Substitutions in a nanobody against an AcrR family regulator

The target is an AcrR family transcriptional regulator from Actinomycetes.

Target sequence: MNATKERVAEAARAILVGEGADAVTMRRVAEMVGVTAMAIYKHYPGREALLAAVADRTFDELGEDWGTKVPDGDWETRLMCLLDDFLDFALGRPHLYTFLMTDRRDRARRFPDDFRRNGSPAFTRVVELTEEGMRLGLLHPDDPLETALALTSPVQGLVQLYLGGRVGLEEDDFRALCARTVRRNLRGLRA

Starting nanobody, numbered sequentially rather than by an antibody scheme: QVQLVESGGGLVQPGGSLRLSCAASGFTVDLAIMAWFRQAPGKEREGVSWLRRYGSRTTYVDSVKDRFTISRHNANNTVYLQMNMLKPEDTAIYYCAAGRGSYRVVYNLEYYYWGQGTQVTVSS

Co-folded model of the target and the binder:
Amino acid sequence: MNATKERVAEAARAILVGEGADAVTMRRVAEMVGVTAMAIYKHYPGREALLAAVADRTFDELGEDWGTKVPDGDWETRLMCLLDDFLDFALGRPHLYTFLMTDRRDRARRFPDDFRRNGSPAFTRVVELTEEGMRLGLLHPDDPLETALALTSPVQGLVQLYLGGRVGLEEDDFRALCARTVRRNLRGLRA
Amino acid sequence: QVQLVESGGGLVQPGGSLRLSCAASGFTVDLAIMAWFRQAPGKEREGVSWLRRYGSRTTYVDSVKDRFTISRHNANNTVYLQMNMLKPEDTAIYYCAAGRGSYRVVYNLEYYYWGQGTQVTVSS
């Protein structure tokens, strides 16, 4: 593996996590790694390419986190586990969440076609769980992609309101609100 | 290959302090649920403290709350347990654990990787 390429990507990610995507510059990354900006261009032909690599690496890591094992438990418990995973990411790395989920990016995945071909790893796990819920008779039979979107979109909205300072709750109370919101959605989706 | 190596255990007087370290390799500690467990003589292994993925969320059992602090240092890929105001009942083998899955994290079912343990003895 190329150690300089990895150190450059991790430095860019660190700046993005701490300060947001706009703070990532080739100069700052070069200074952080201890190389010239030209050394970075050998691996990433520009700032956009570097940020795209940060996005790709982050999605791969999230998929590994979420996709290799889900706790044993009933169906709803497993859904709440995925909610907790998402909230840990969104609230623990808000700049990275904003960059991945809300910023306009040329390489962002687009519903429906990109999601049909295994969208984000996290969303894919929700789709799989939704399909399982339908097979088990827990969810009304429907389009699993649209059902997964229905389950995830209100929480995405709540997170954006929270990160924007529009929800005056402590984090534990906010997480509880998100859980209640998912449960409200489930009442409309249950068979 | 995932490996967890604990250090920092030892003998300490009541009221004393110790800092346990858990050096991890084969994964990034920020991406896992990290925890400390302990097993006292004649007792079942119990969870002590948990650190959620991506940073700052910590949880403690009541018996150690306000005395123990779990933290991580991402540059060294290491998790710490600072133990203050130690009591004889804190005597145990302490284990570092790393888990996947994020189901409310206070129960033990999700830990895949365990260290070998480090002995903490609190005695006059």

All structures and binding effects here are model predictions, and experiments might show otherwise.

With the starting nanobody as the template, what does R53S in CDR2 do? Result: Predicted affinity decreases. R53 packs against target D65 and D85 and forms salt bridges with both. The mutant cannot be placed reliably, and serine probably lacks the reach and charge to hold these acids.

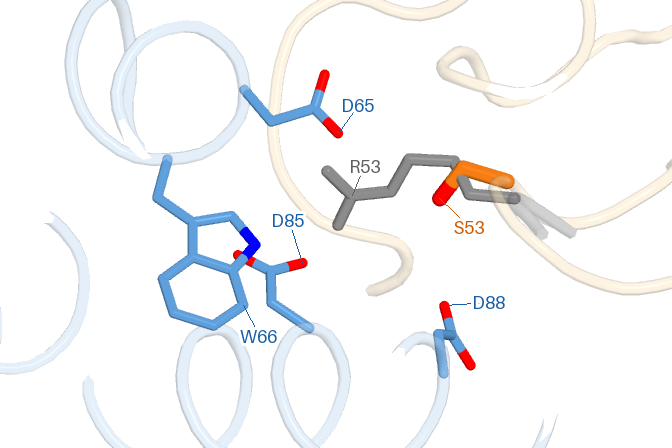
R53S overlaid on the template's pose near target D65, D85 and D88, with the old side chain gray, the new one orange and target residues blue. Here and below, any dashes link polar atoms that lie close in one sampled model; a bond that most other predictions lack is treated as absent in the text.

How does Y112S in CDR3 fare? Result: It underperforms in silico. The tyrosine lies against target K69, whereas the mutant has no dependable pose. Serine likely offers too little surface to the lysine's long chain.

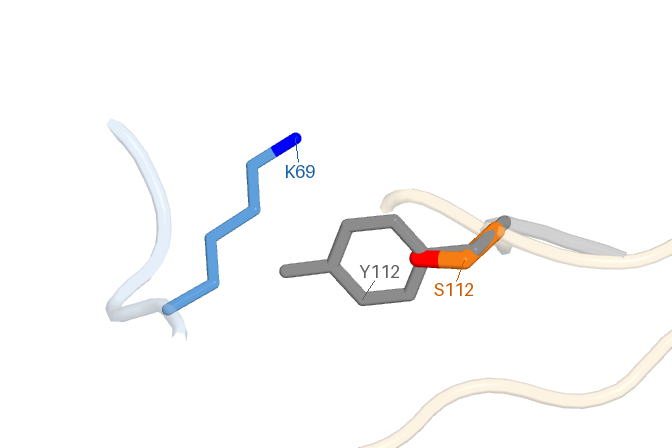
Y112S overlaid on the template's pose beside target K69.

What follows from D30Q in CDR1? Result: The substitution is predicted to weaken binding. D30 forms a salt bridge with target R93, which neutral glutamine cannot reproduce. The mutant's position on the target is uncertain.

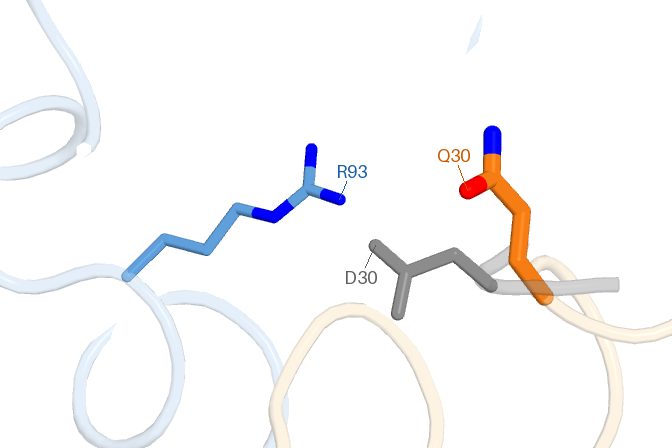
D30Q beside target R93.

What is the effect of S102R in CDR3? Result: The predicted effect is negative. S102 only grazes target C81, D84 and D85. Arginine might seem suited to those acids, but no reliable pose emerges, perhaps because it is too bulky here.

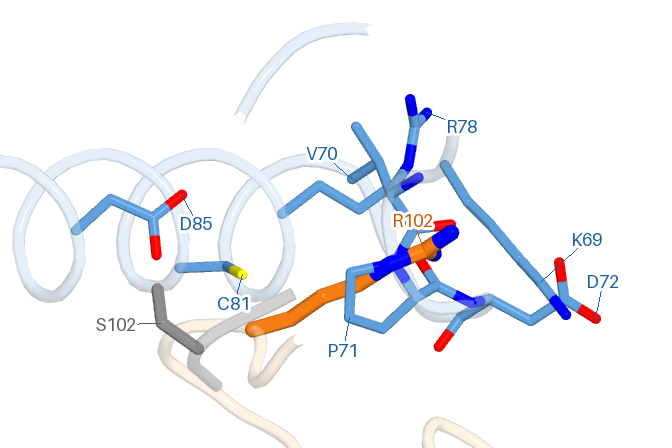
S102R overlaid on the template's pose near target K69, V70, C81 and D85.

How does R100Q in CDR3 compare with the template? Result: Predicted binding is reduced. R100 rests against target T68, and the glutamine mutant does not dock convincingly. Arginine's length, or its charge near an acidic loop, may matter.

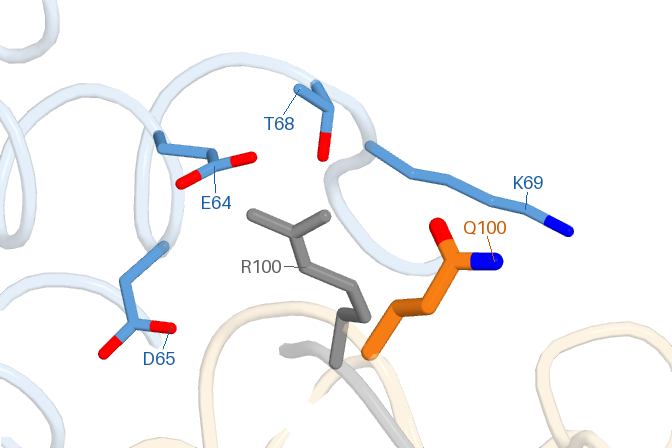
R100Q overlaid on the template's pose near target E64, D65, T68 and K69.

What happens with D30S? Result: Predicted affinity decreases, and the pose is unresolved. Serine, like glutamine, gives up the salt bridge to target R93, suggesting that polarity alone cannot replace the negative charge.

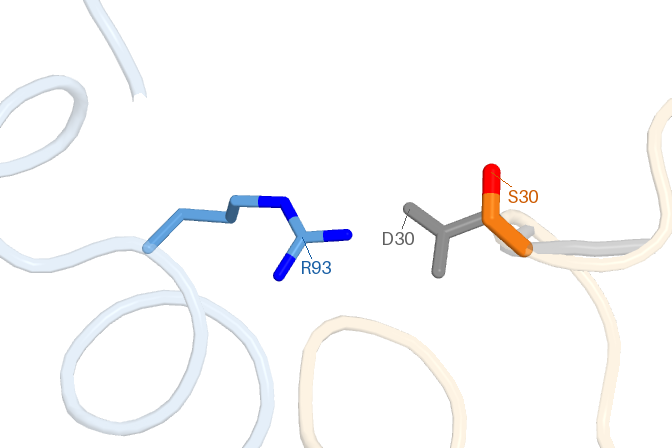
D30S overlaid on the template's pose beside target R93.

What does Y112E do? Result: The mutant underperforms in silico. Glutamate could in principle pair with target K69, but the model finds no clear binding mode. Together with Y112S, this suggests that the ring's packing is what helps.

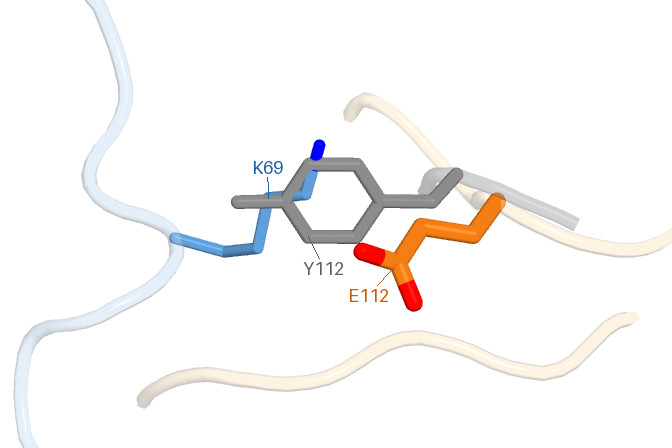
Y112E beside target K69.

How does R100L fare? Result: It is predicted to weaken binding, and its placement is unclear. Leucine offers a hydrophobic surface in place of arginine's contact with target T68, but like glutamine it is shorter and uncharged, which may explain both outcomes.

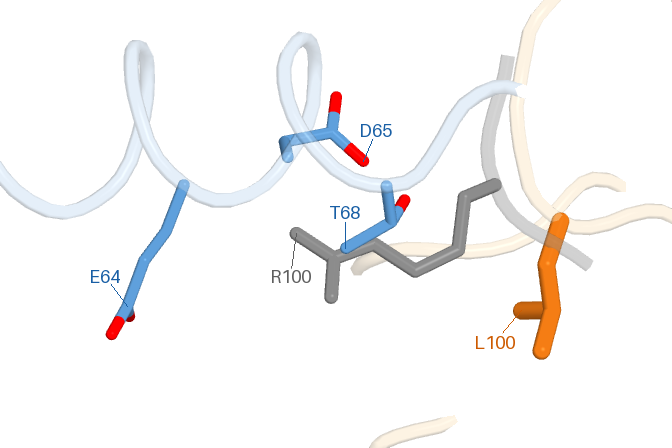
R100L near target E64, D65 and T68.

What is the effect of R53N? Result: Predicted binding is reduced, with no trustworthy pose. Asparagine can donate hydrogen bonds but cannot form arginine's salt bridges to target D65 and D85, the same likely shortcoming as with serine.

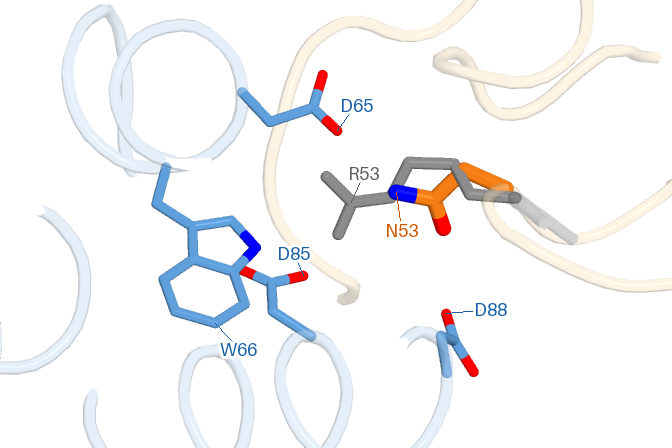
R53N overlaid on the template's pose near target D65, D85 and D88.

What follows from G55L in CDR2? Result: The predicted effect is negative. G55 has no consistent contact with the target and the mutant cannot be positioned with confidence, so contacts do not explain this. The loop may need glycine's backbone freedom.

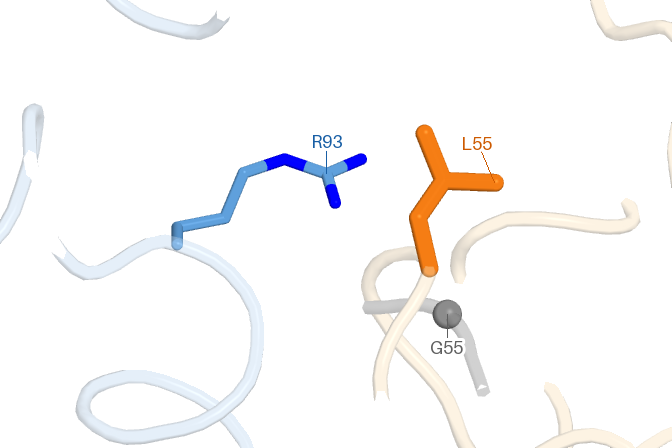
G55L near target R93.

How does V105F in CDR3 compare? Result: Predicted affinity increases. Valine makes no lasting contact, while phenylalanine packs against target V70 and C81, plausibly because the larger ring reaches this nonpolar patch. The pose shifts as well. Binder R52 stops packing on target D88 and gains salt bridges to target E171 and E171's neighbor D172, while binder R53 now packs on target D88. This mutant becomes the template.

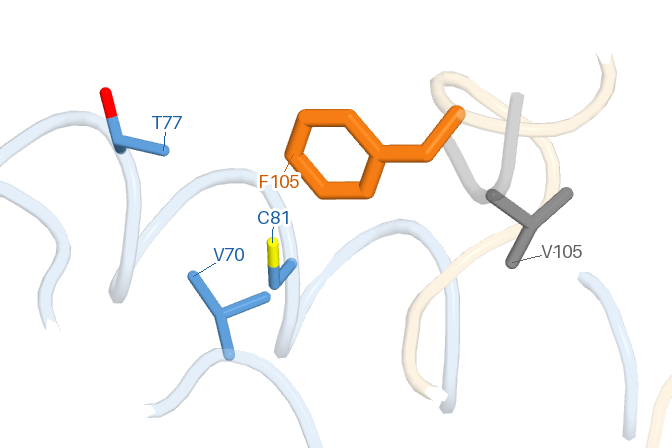
V105F near target V70, T77 and C81.

What does R53N do on the template carrying F105? Result: Predicted affinity decreases sharply. Here R53 forms salt bridges with target D65, D85 and D88 and packs against D88. The mutant again lacks a credible pose, and the larger penalty may reflect arginine's greater role in this acidic cluster.

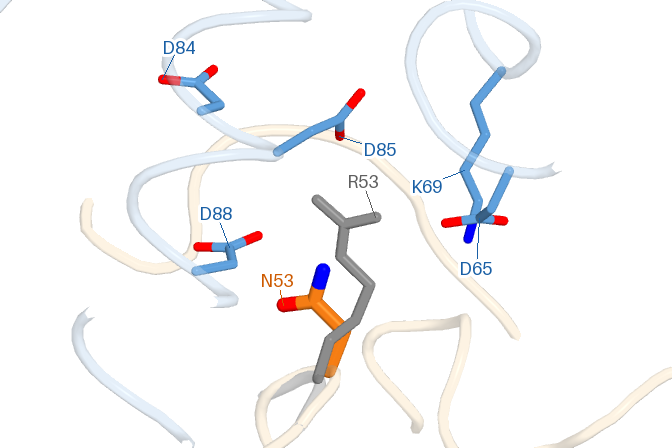
R53N overlaid on the template's pose near target D65, D84, D85 and D88.

How does G55D fare? Result: It underperforms in silico. Glycine just brushes target G92 and R93, and aspartate packs against G92. However, the pose moves, breaking the salt bridges from binder R52 to target D172 and from binder R104 to target D84. That cost seems to outweigh both the new contact and the removal of binder R104 from the like-charged target R183. As with leucine, a side chain here may disturb the loop.

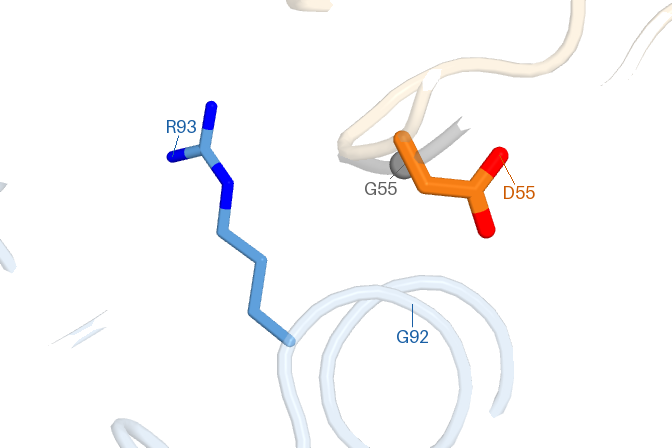
G55D near target G92 and R93.

What happens with Y54G in CDR2? Result: Predicted binding is greatly reduced. Y54 packs against target L62, D88, F89, G92 and R93, and hydrogen bonds to W66, with a backbone hydrogen bond to R93 as well. Glycine leaves no settled pose, presumably because the ring is a main anchor.

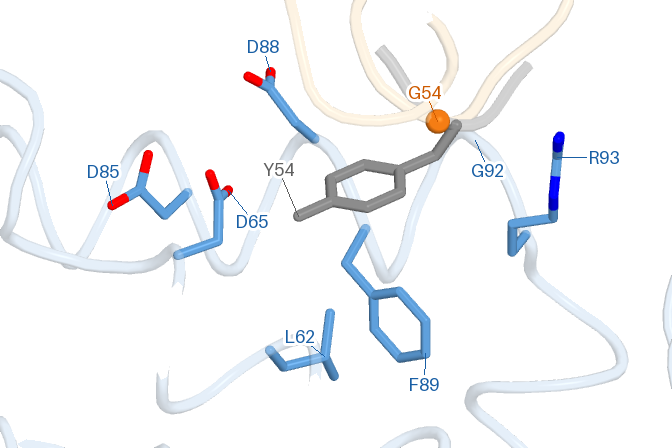
Y54G overlaid on the template's pose near target L62, D88, F89, G92 and R93.

What is the effect of Y103S in CDR3? Result: The mutant outperforms the template in silico. Tyrosine has no stable contact, whereas serine hydrogen bonds to target D85 and D88 and adds a backbone hydrogen bond with D85. Its small hydroxyl side chain probably lets the loop approach these acids.

In the shifted pose, binder Y54 packs on target W66, while binder S56 packs on target D88 and binder R57 forms a salt bridge with it. Binder R52 loses its bridges to target E171 and D172 but moves away from the like-charged R175. Y103S joins V105F in the template.

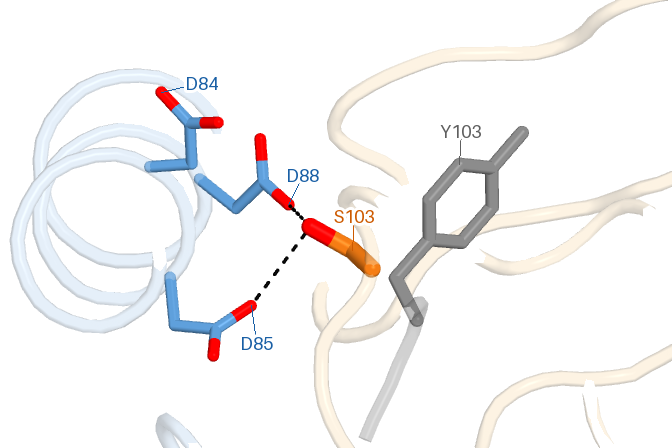
Y103S near target D84, D85 and D88, with the old binder overlaid on the new pose.

How does R100N compare? Result: The predicted effect is strongly negative. R100 now packs against target D65, and the mutant's docking is unreliable. Asparagine, glutamine and leucine all fall short here, consistent with a need for a long, positive side chain.

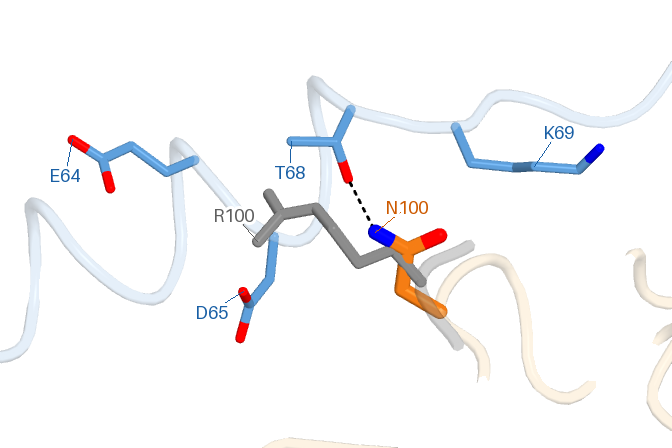
R100N near target E64, D65, T68 and K69.

What does L31F in CDR1 do? Result: It is predicted to strengthen binding. In this template leucine makes only glancing contact with target R13 and E61. Phenylalanine packs against both and against T58 and L62, so it likely fills the space better. Binder Y54 also gains packing on target L62, and binder R57 trades its salt bridge with target D88 for one with D172. L31F is carried into the template.

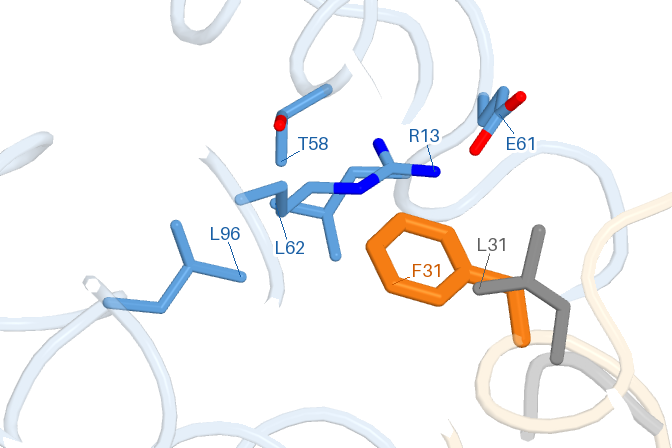
L31F near target R13, T58, E61, L62 and L96.

What follows from G101S in CDR3? Result: Predicted affinity decreases steeply. G101 makes a backbone hydrogen bond with target D65, while serine only skims target K69, D85 and D88. Even a small side chain appears to displace the loop. Binder R53 gains packing on target D85 and a salt bridge to D88, but binder F31, S56 and R100 lose their packing on target T58, D88 and D65, respectively. Binder R104 also approaches the like-charged target R183.

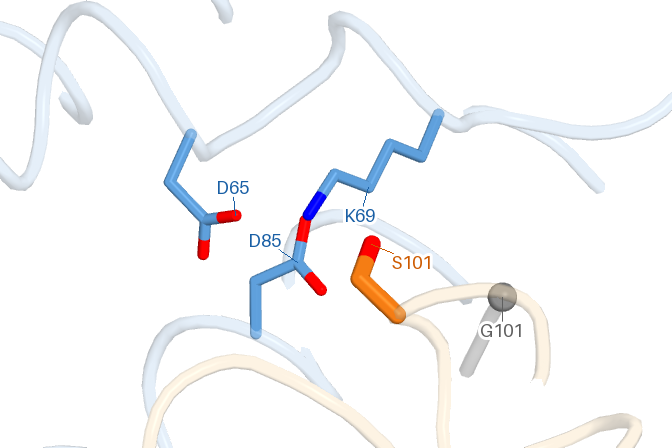
G101S near target D65, K69 and D85, with the old binder overlaid on the new pose.

The best design combines V105F, Y103S and L31F. It far outperforms the starting nanobody in silico, and its interface is modelled with confidence.

Final sequence: QVQLVESGGGLVQPGGSLRLSCAASGFTVDFAIMAWFRQAPGKEREGVSWLRRYGSRTTYVDSVKDRFTISRHNANNTVYLQMNMLKPEDTAIYYCAAGRGSSRFVYNLEYYYWGQGTQVTVSS

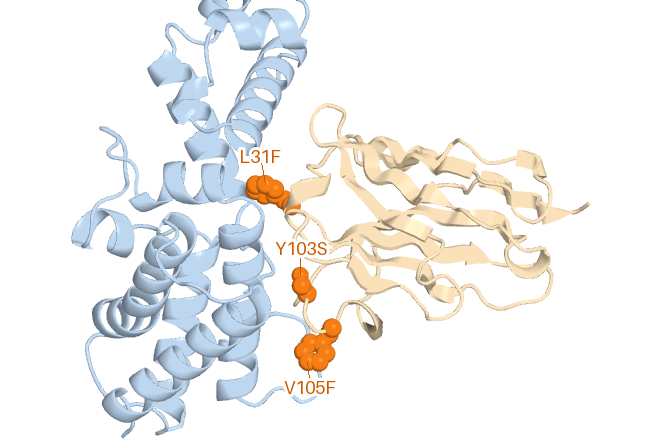
The final complex, with the target pale blue, the binder pale orange and the side chains that differ from the start as orange spheres.

Against this target, the predictions favor a binder that meets the acidic surface with arginines and small hydrogen bond donors. Binder R53 bridges target D65 and D85, binder R100 lies against target D65, and binder S103 hydrogen bonds to target D85. Binder R52, R57 and R104, though never substituted, add salt bridges to target D88, the E171 and D172 pair, and D84, respectively. Target R93 calls for the opposite charge, supplied by binder D30.

Aromatic rings appear to carry much of the packing: binder Y54 against target L62, W66 and F89, binder F31 against target R13, T58, E61 and L62, and binder F105 against target V70, P71 and C81. Tyrosine is also preferred at binder position 112 in the starting pose, although it is not among the final contacts.

The predictions argue against neutralizing binder D30, R53 or R100, removing the ring of Y54, adding side chains at G55 or G101, or placing bulky residues at 102 or 103. An added charge seems unhelpful where it lacks room or displaces existing contacts.